# Reading an Antibody Interface on an Acidic Helical Surface

The binder covers a surface built mostly from target helices, with a short loop at its edge. The target is a TfoX/Sxy family protein from a Candidatus Methanofastidiosa archaeon, and the binder is an antibody Fv, a heavy-chain and a light-chain variable domain. Both the structures and the binding outcomes described here are computed from modelled complexes, not measured.

Target sequence: MSWNKSPPELIELFADLNEPFECERKKMFGYPVCYVNGNMFTGLYEDKIIIRLSNEEKEEALSKKELFGPFESMGKTMKQYVTIIDPLTKERSFIASWLNKSFEYTKSLPPKEKKKG

Starting design: VH: DVQLQESGPSLVKPSQTLSLTCSVTGDSITSGYWSWIRKFPGNRLEYMGYVGSSRRPYYNPSLKSRISITRDTSKNQYYLDLNSVTTEDTATYYCANRGFKYWGQGTLVTVSA VL: DIVLTQSPATLSVTPGNSVSLSCRASQSVDNMLHWYQQKSHESPRLLIKAFGKRVSGIPSRFSGSGSGTDFTLSINSVETEDFGMYFCQQQAVYPYTFGGGTKLEIK

Co-folded model of the target and the binder:
């Protein structure tokens, strides 16, 4: 089965809300994703926003089951990430706040080496 | 290296339609949001709206059905149409990109009989 | 619409001194507040983005702080090129709105 494309409105919202963050903007399986210091902090997956969080922040997010869910891909739970559910229905500032938490946490991680040219 | 430039009339009569063009170089208007902002005499700024890649514009409710923001991707331009203008629409009009990092120079439009 | 109130309306300062410009929102905008500089006959220049993030190329003497309803733009050691108008803008709720501005002028 092919990957479901993100709604155009979500792609626009995602790009808009990530404008404040200095990050590398790439594509992964056709989805927009953002990296800081070689580590991915956020991206789109189908109709959801994925964010990388500390264990403490992940536990807080997942306790709010109407707002967040686990990130599962290729039969595995990606334990460092959560998904923001139905992001087009959420307040802009809600999403932006969690993007900033994700950005600051991921920025604090050890840098990964980038592939050369 | 993104550049935006407004063009259009500097004088419009009441009840007519104000039509402006923003020409964009250094980026494609098929991605992101492309906005119009105006500055009234007395330094009050008003966000007018945008057109985005989803082809669904957003318009400030204060302008209701008077405003239309459209684009022409083959010319890499986007447009403002403001209908039924009054002297209260006299302002400097700016186009700007999504991040508001790049602005045009602004064009003063005077609405006068 | 969210009203942004900037104070003072005019701030006179001797170059070399530091200043703080205030922006207060009528309701919470969380961290979605931006700051612009506008000099005479120029278009607005973005200085500070949401979450107090300074735009690349803006001097480090500019900084933004605050969240919720109370925000501050700080300019350490004001330089002569810093004189002009300063506007805040919220992007939490459409329509985006701007403050009325603070004029920074030489004392």
């Amino acid at each position: 089965m092919s990957w479901n494309k993100s709604p155009p409105e979500l792609i626009e919202l995602f790009a808009d809300l990530n404008e404040p963050f200095e990050c590398e903007r790439k594509k992964m399986f056709g989805y927009p994703v953002c990296y800081v210091n070689g580590n991915m902090f956020t991206g789109l997956y189908e109709d959801k926003i994925i964010i990388r969080l500390s264990n403490e922040e992940k536990e807080e997010a997942l306790s709010k089951k109407e707002l967040f869910g686990p990130f599962e891909s290729m039969g595995k739970t990606m334990k460092q990430y959560v998904t923001i559910i139905d992001p087009l229905t959420k307040e802009r500032s809600f999403i932006a706040s969690w993007l900033n938490k994700s950005f600051e946490y991921t920025k604090s991680l050890p840098p990964k080496e980038k592939k050369k040219g | 290296d993104v550049q935006l430039q407004e063009s259009g009339p500097s004088l419009v009569k009441p009840s007519q339609t104000l039509s402006l063009t923003c020409s964009v170089t250094g980026d494609s208007i098929t991605s992101g949001y492309w906005s119009w902002i105006r500055k009234f005499p007395g330094n009050r700024l008003e966000y007018m709206g945008y057109v985005g890649s989803s082809r669904r514009p957003y318009y400030n409710p204060s302008l209701k059905s008077r405003i239309s923001i459209t684009r022409d991707t083959s010319k890499n331009q986007y447009y403002l149409d403001l209908n039924s203008v009054t002297t209260e629409d006299t302002a400097t009009y700016y186009c700007a990109n999504r991040g508001f990092k790049y602005w045009g120079q602004g064009t003063l439009v005077t609405v006068s009989a | 619409d969210i009203v942004l109130t900037q104070s003072p309306a005019t701030l006179s300062v001797t170059p070399g001194n530091s200043v703080s410009l205030s922006c207060r929102a009528s309701q919470s905008v969380d961290n979605m507040l931006h700051w612009y500089q506008q000099k005479s006959h120029e278009s607005p220049r973005l200085l500070i983005k949401a979450f107090g993030k300074r735009v690349s190329g803006i001097p480090s003497r500019f900084s933004g702080s605050g969240s919720g309803t109370d925000f501050t733009l700080s300019i350490n050691s004001v330089e002569t090129e810093d004189f002009g108008m300063y506007f805040c803008q919220q992007q939490a709720v459409y329509p985006y709105t701007f403050g009325g501005g603070t004029k920074l002028e030489i004392k």

Residues are numbered sequentially along each chain. In the starting model, the heavy chain faced an acidic stretch of the target: Y33 packed on target D16, S53 and S54 hydrogen-bonded to target E12, R56 paired with target E9, and R98 paired with target E19. The light chain covered a mixed area. Its F51 lay against target F21, A96, S97 and N100, its M32 against target S93 and A96, and its K53 reached target E104.

Each trial changed the reference, meaning the best design so far. A variant predicted to be better became the new reference.

## Loops CDR-H2, CDR-L1, CDR-L2 and CDR-L3

Trial 1 combined heavy-chain S53G + light-chain D30N. The pair was expected to reduce affinity greatly, so the starting design remained the reference. S53 had hydrogen-bonded to target E12 through both backbone and side chain, while D30 had hydrogen-bonded to target S93. Neither replacement could be placed reliably in the model. Glycine has no side chain to offer E12, which may have contributed, but the two mutations were not separated.

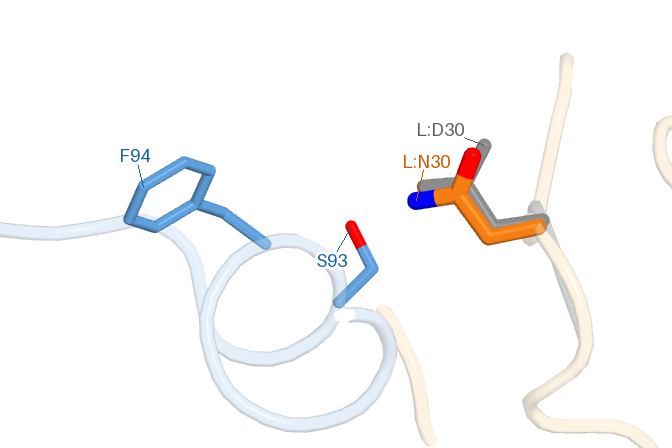
Light-chain D30N near target S93 and F94, with the old side chain in gray, the new one in orange and target residues in blue, the variant laid onto the earlier design's pose. In every panel, a dashed line is a polar contact in that particular model; the text follows the consensus of the predictions, so the two can differ.

Trial 2 combined light-chain K53R + Q91D. This variant was predicted to bind more tightly and became the reference. R53 kept the hydrogen bond to target N100 and the salt bridge with target E104, and added packing on target F103. D91 kept its backbone hydrogen bond to target R92 and gained a salt bridge with it, though it also sat near the like-charged target D16. Heavy-chain R56 lost its contacts with target E9. The new charge pairing with R92 probably helped, but the share owed to each mutation is unknown.

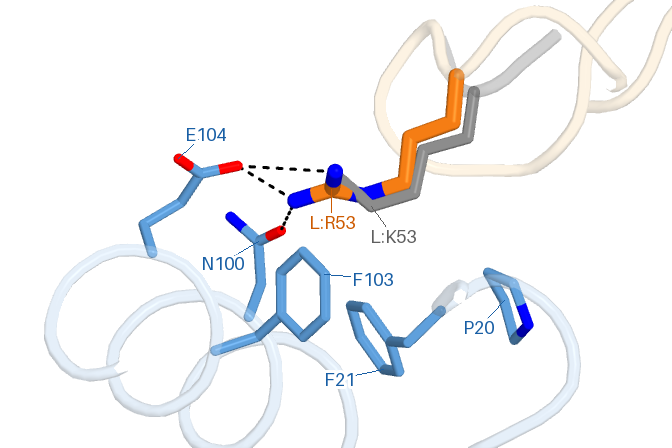
Light-chain K53R beside target P20, F21, N100, F103 and E104.

## Loop CDR-H3 and its light-chain partners

Trial 3 made one mutation, heavy-chain G99S. It ranked worse, and the reference stayed in place. G99 had only grazed target E19; in a shifted pose, S99 only grazed target E12. Contacts this slight do not explain the result.

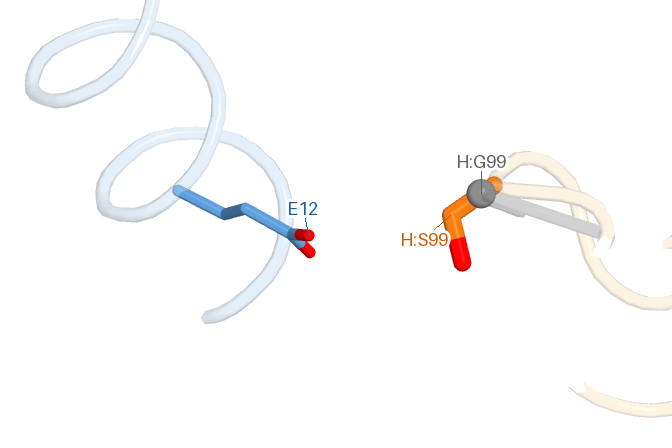
Heavy-chain G99S near target E12, with the old binder laid onto the new pose.

Trial 4 combined heavy-chain R98I + light-chain R53T. It was expected to be a far weaker binder, and the reference was kept. R98 had packed on target A15, D16 and E19, while R53 had bridged to target E104 and packed on target P20, F21 and F103. Neither new side chain settled into a dependable position. Both mutations removed a positive charge facing acidic residues, a plausible cause, though the trial cannot say which loss mattered.

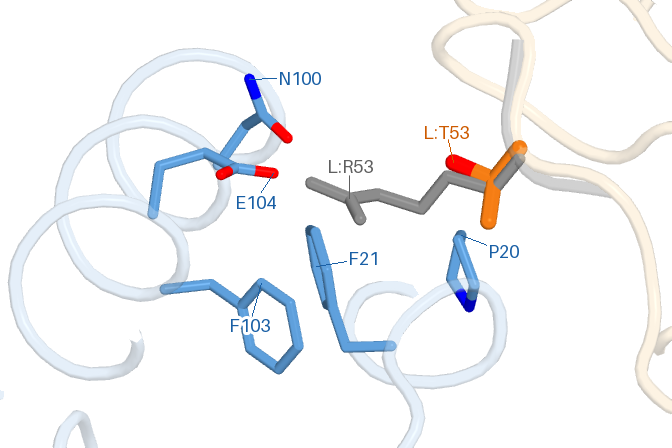
Light-chain R53T near target P20, F21, N100, F103 and E104, the variant laid onto the earlier design's pose.

Trial 5 combined heavy-chain G99Y + light-chain F51Y. It ranked far worse, leaving the reference unchanged. G99 had made only marginal contact with target E19, whereas F51 had packed on target F21, A96, S97 and N100. The model gave no trustworthy placement for either tyrosine. Bulk at position 99 or an added hydroxyl at position 51 could each be to blame; the pairing hides which.

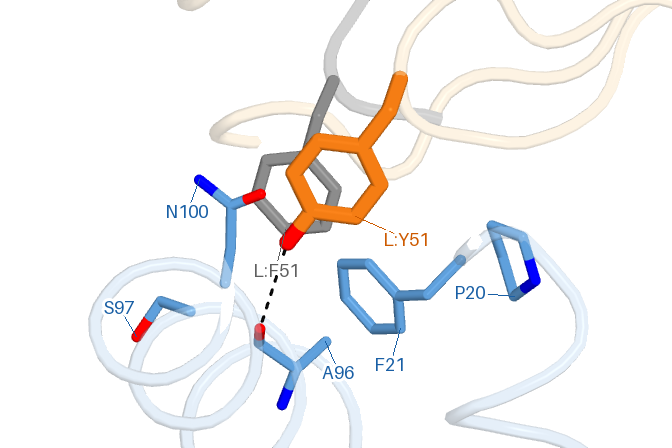
Light-chain F51Y beside target P20, F21, A96, S97 and N100.

## Loop CDR-H1 and the acidic helix

Trial 6 made one mutation, heavy-chain Y33R. It was predicted to bind more tightly and became the new reference. Y33 had packed on target E12 and D16. R33 kept that packing and added salt bridges with both, despite lying close to the like-charged target R92. Heavy-chain S54 also gained packing on target E9. The likely reason is simple: a positive charge suits two acidic neighbors better than a neutral ring does.

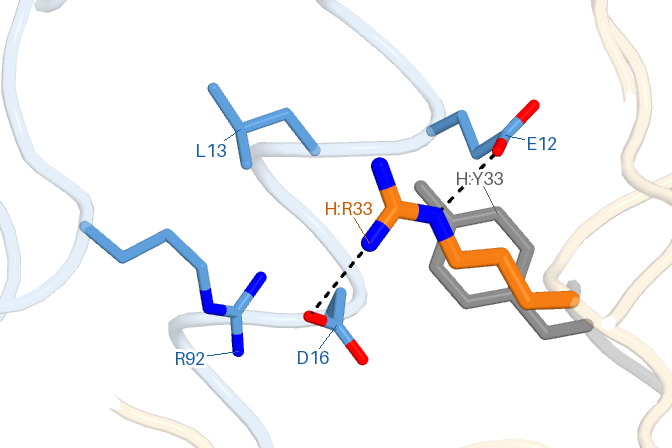
Heavy-chain Y33R facing target E12, L13, D16 and R92.

Trial 7 combined heavy-chain R33S + light-chain M32L. It was expected to reduce affinity greatly, and the reference held. S33 gave up both salt bridges and merely grazed target E12. L32, by contrast, kept the packing on target R92, S93 and A96 that M32 had made. Heavy-chain R98 switched its salt bridge from target E19 to D16, and light-chain F51 no longer packed on target F21. The lost charge at position 33 is the more visible change, but the leucine cannot be cleared.

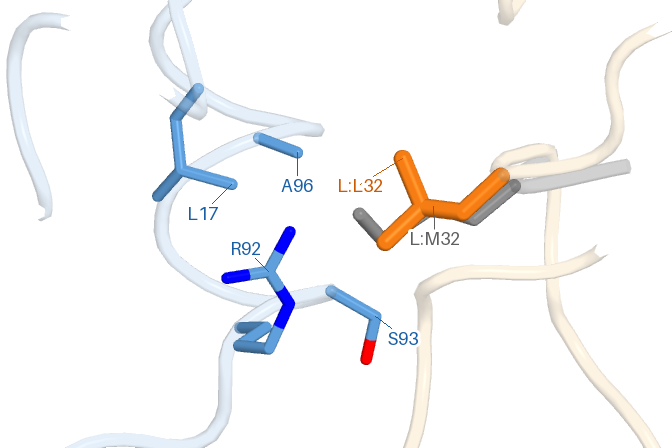
Light-chain M32L near target L17, R92, S93 and A96.

## Loop CDR-L1 and the groove beside it

Trial 8 combined light-chain D30G + N31Q. It ranked better and became the reference. D30 had hydrogen-bonded to and packed on target S93, while G30 made no lasting contact. N31 had touched nothing consistently, and Q31 only skimmed target N100. The contacts do not account for the gain, but they suggest that the D30 hydrogen bond was dispensable in this setting.

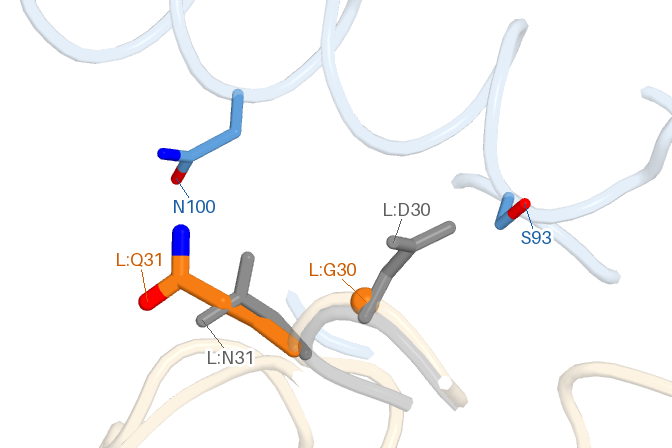
Light-chain D30G and N31Q near target S93 and N100.

Trial 9 made one mutation, light-chain M32W. It was predicted to bind far more weakly, so the reference stood. M32 had packed on target R92, S93 and A96; the model could not place W32 with confidence. Tryptophan is much larger than methionine, and its bulk may not fit here.

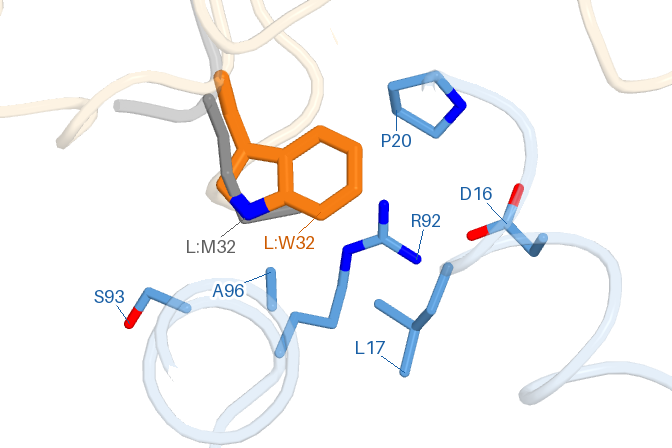
Light-chain M32W near target D16, L17, P20, R92, S93 and A96.

## Both chains across the helix

Trial 10 combined heavy-chain R33L + R98N. It ranked far worse, and the reference was retained. R33 had bridged to target E12 and D16, and R98 to target E19. The modelled pose changed: L33 packed on target L88 and T89 instead, and N98 just brushed target E9. Removing two positive charges from an acidic surface probably hurt, although their separate effects remain unknown.

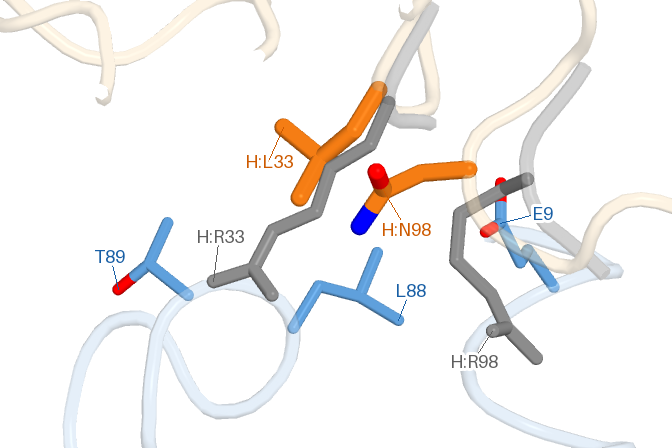
Heavy-chain R33L and R98N near target E9, L88 and T89, with the old binder laid onto the new pose.

Trial 11 combined heavy-chain S54G + light-chain M32F. It was expected to be a far weaker binder, with no change of reference. S54 had packed on target P8 and E9 and hydrogen-bonded to target E12 through backbone and side chain. M32 had packed on target R92, S93 and A96. Neither replacement found a firm position. Glycine lost a polar side chain and phenylalanine brought a rigid ring, so either could have contributed.

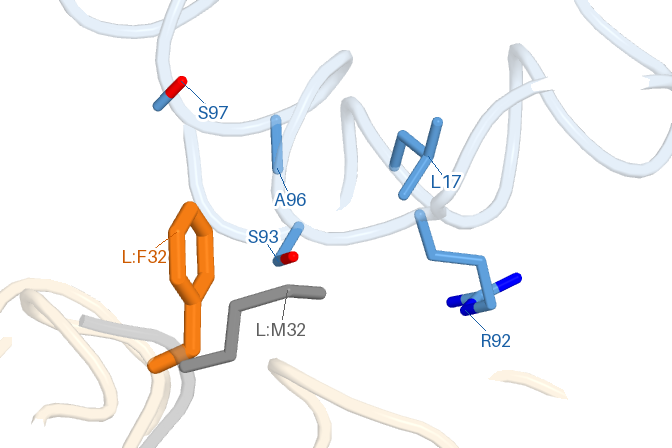
Light-chain M32F near target L17, R92, S93, A96 and S97.

Trial 12 combined heavy-chain R98E + light-chain R53Q. Predicted affinity was about the same, and the reference was not replaced. E98 hydrogen-bonded to the backbone of target D16 and packed on that residue, despite their like charges, but the salt bridge with target E19 was gone. Q53 only skimmed target P20 and E104, where R53 had packed, hydrogen-bonded and formed a salt bridge. Light-chain K49 gained a hydrogen bond to the backbone of target E19. These contacts do not clearly explain so small a net effect, which warns against treating either arginine as indispensable.

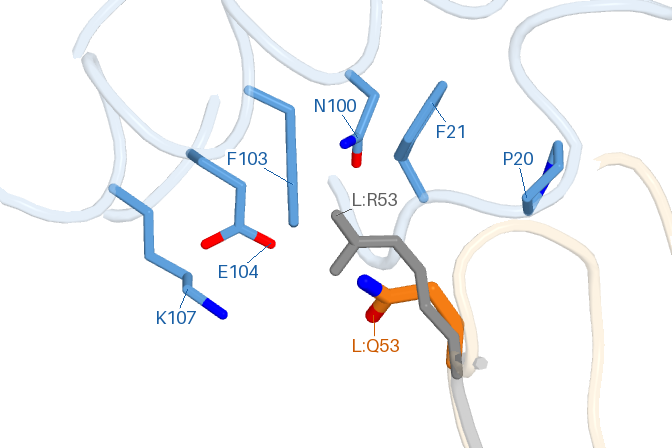
Light-chain R53Q near target P20, F21, N100, F103, E104 and K107.

## Light-chain positions around the core

Trial 13 made one mutation, light-chain V93K. It ranked about the same, and the reference carried on. Neither V93 nor K93 held any steady contact with the target, which fits the negligible effect.

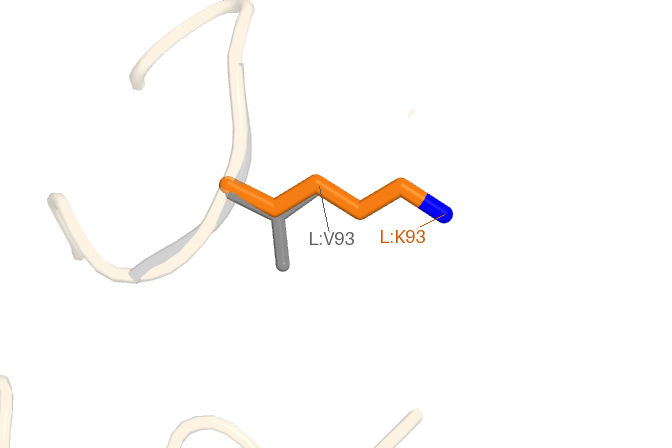
Light-chain V93K, with no target residue close enough to be drawn.

Trial 14 made one mutation, light-chain F51T. It was predicted to bind far more weakly, and the reference remained. F51 had packed on target F21, A96, S97 and N100; T51 had no reliable placement. Threonine is smaller and more polar, so it probably cannot replace the broad packing of the aromatic ring.

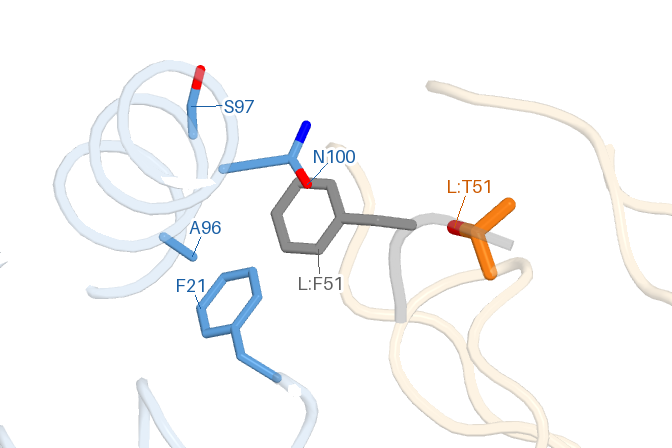
Light-chain F51T near target F21, A96, S97 and N100.

Trial 15 combined heavy-chain R33Y + light-chain A92W. It was expected to reduce affinity greatly, and the reference was unchanged. In a different pose, Y33 packed on target L88 and T89, losing the salt bridges R33 had made with target E12 and D16. W92 gained packing on target R92, S93 and A96 and backbone hydrogen bonds with R92 and S93, where A92 had only grazed those two. More contact at one position did not rescue the whole. Lost charge pairing may have contributed, but the tryptophan's share is unresolved.

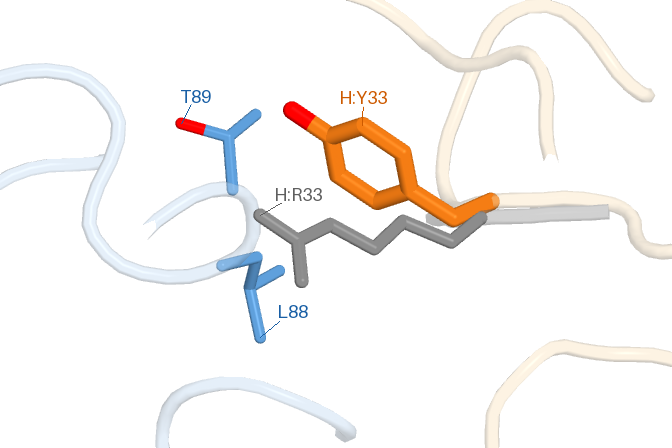
Heavy-chain R33Y near target L88 and T89, with the old binder laid onto the new pose.

## The final design

The overall best was the variant from Trial 8, carrying heavy-chain Y33R and light-chain D30G, N31Q, K53R and Q91D. It ranked far better than the starting design, with a confidently modelled interface.

Final design: VH: DVQLQESGPSLVKPSQTLSLTCSVTGDSITSGRWSWIRKFPGNRLEYMGYVGSSRRPYYNPSLKSRISITRDTSKNQYYLDLNSVTTEDTATYYCANRGFKYWGQGTLVTVSA VL: DIVLTQSPATLSVTPGNSVSLSCRASQSVGQMLHWYQQKSHESPRLLIKAFGRRVSGIPSRFSGSGSGTDFTLSINSVETEDFGMYFCQQDAVYPYTFGGGTKLEIK

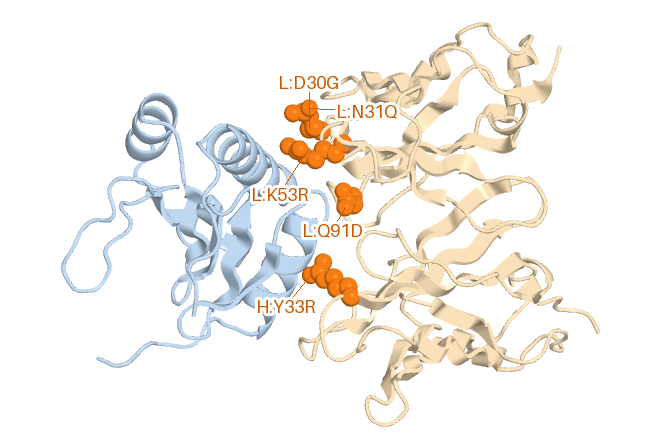
The whole final complex, with the target in pale blue, the binder in pale orange and the side chains that differ from the start as orange spheres.

## What this target wants from a binder

The predictions favor a positive side chain at heavy-chain position 33, facing target E12 and D16. Arginine in place of tyrosine was the clearest isolated gain; serine, leucine and a return to tyrosine all fared badly, though always alongside another mutation.

At light-chain position 51, they favor a phenylalanine to cover target F21, A96, S97 and N100. Threonine alone was predicted to be very costly, and tyrosine failed in a pair. At light-chain position 32, methionine remained the best choice: tryptophan alone ranked far worse, while leucine and phenylalanine were tested only in losing pairs.

An acidic residue at light-chain position 91 is promising opposite target R92, but it arrived together with K53R. Arginine at light-chain 53 and heavy-chain 98 can pair with target E104 and E19, yet changing both together once made little difference, so their value depends on context. Small polar residues at heavy-chain 53 and 54 suit target E12, though glycine there was tried only in pairs.

It seems wise to avoid side chains at heavy-chain position 99, where even serine ranked worse, and to avoid judging a mutation by its number of contacts alone.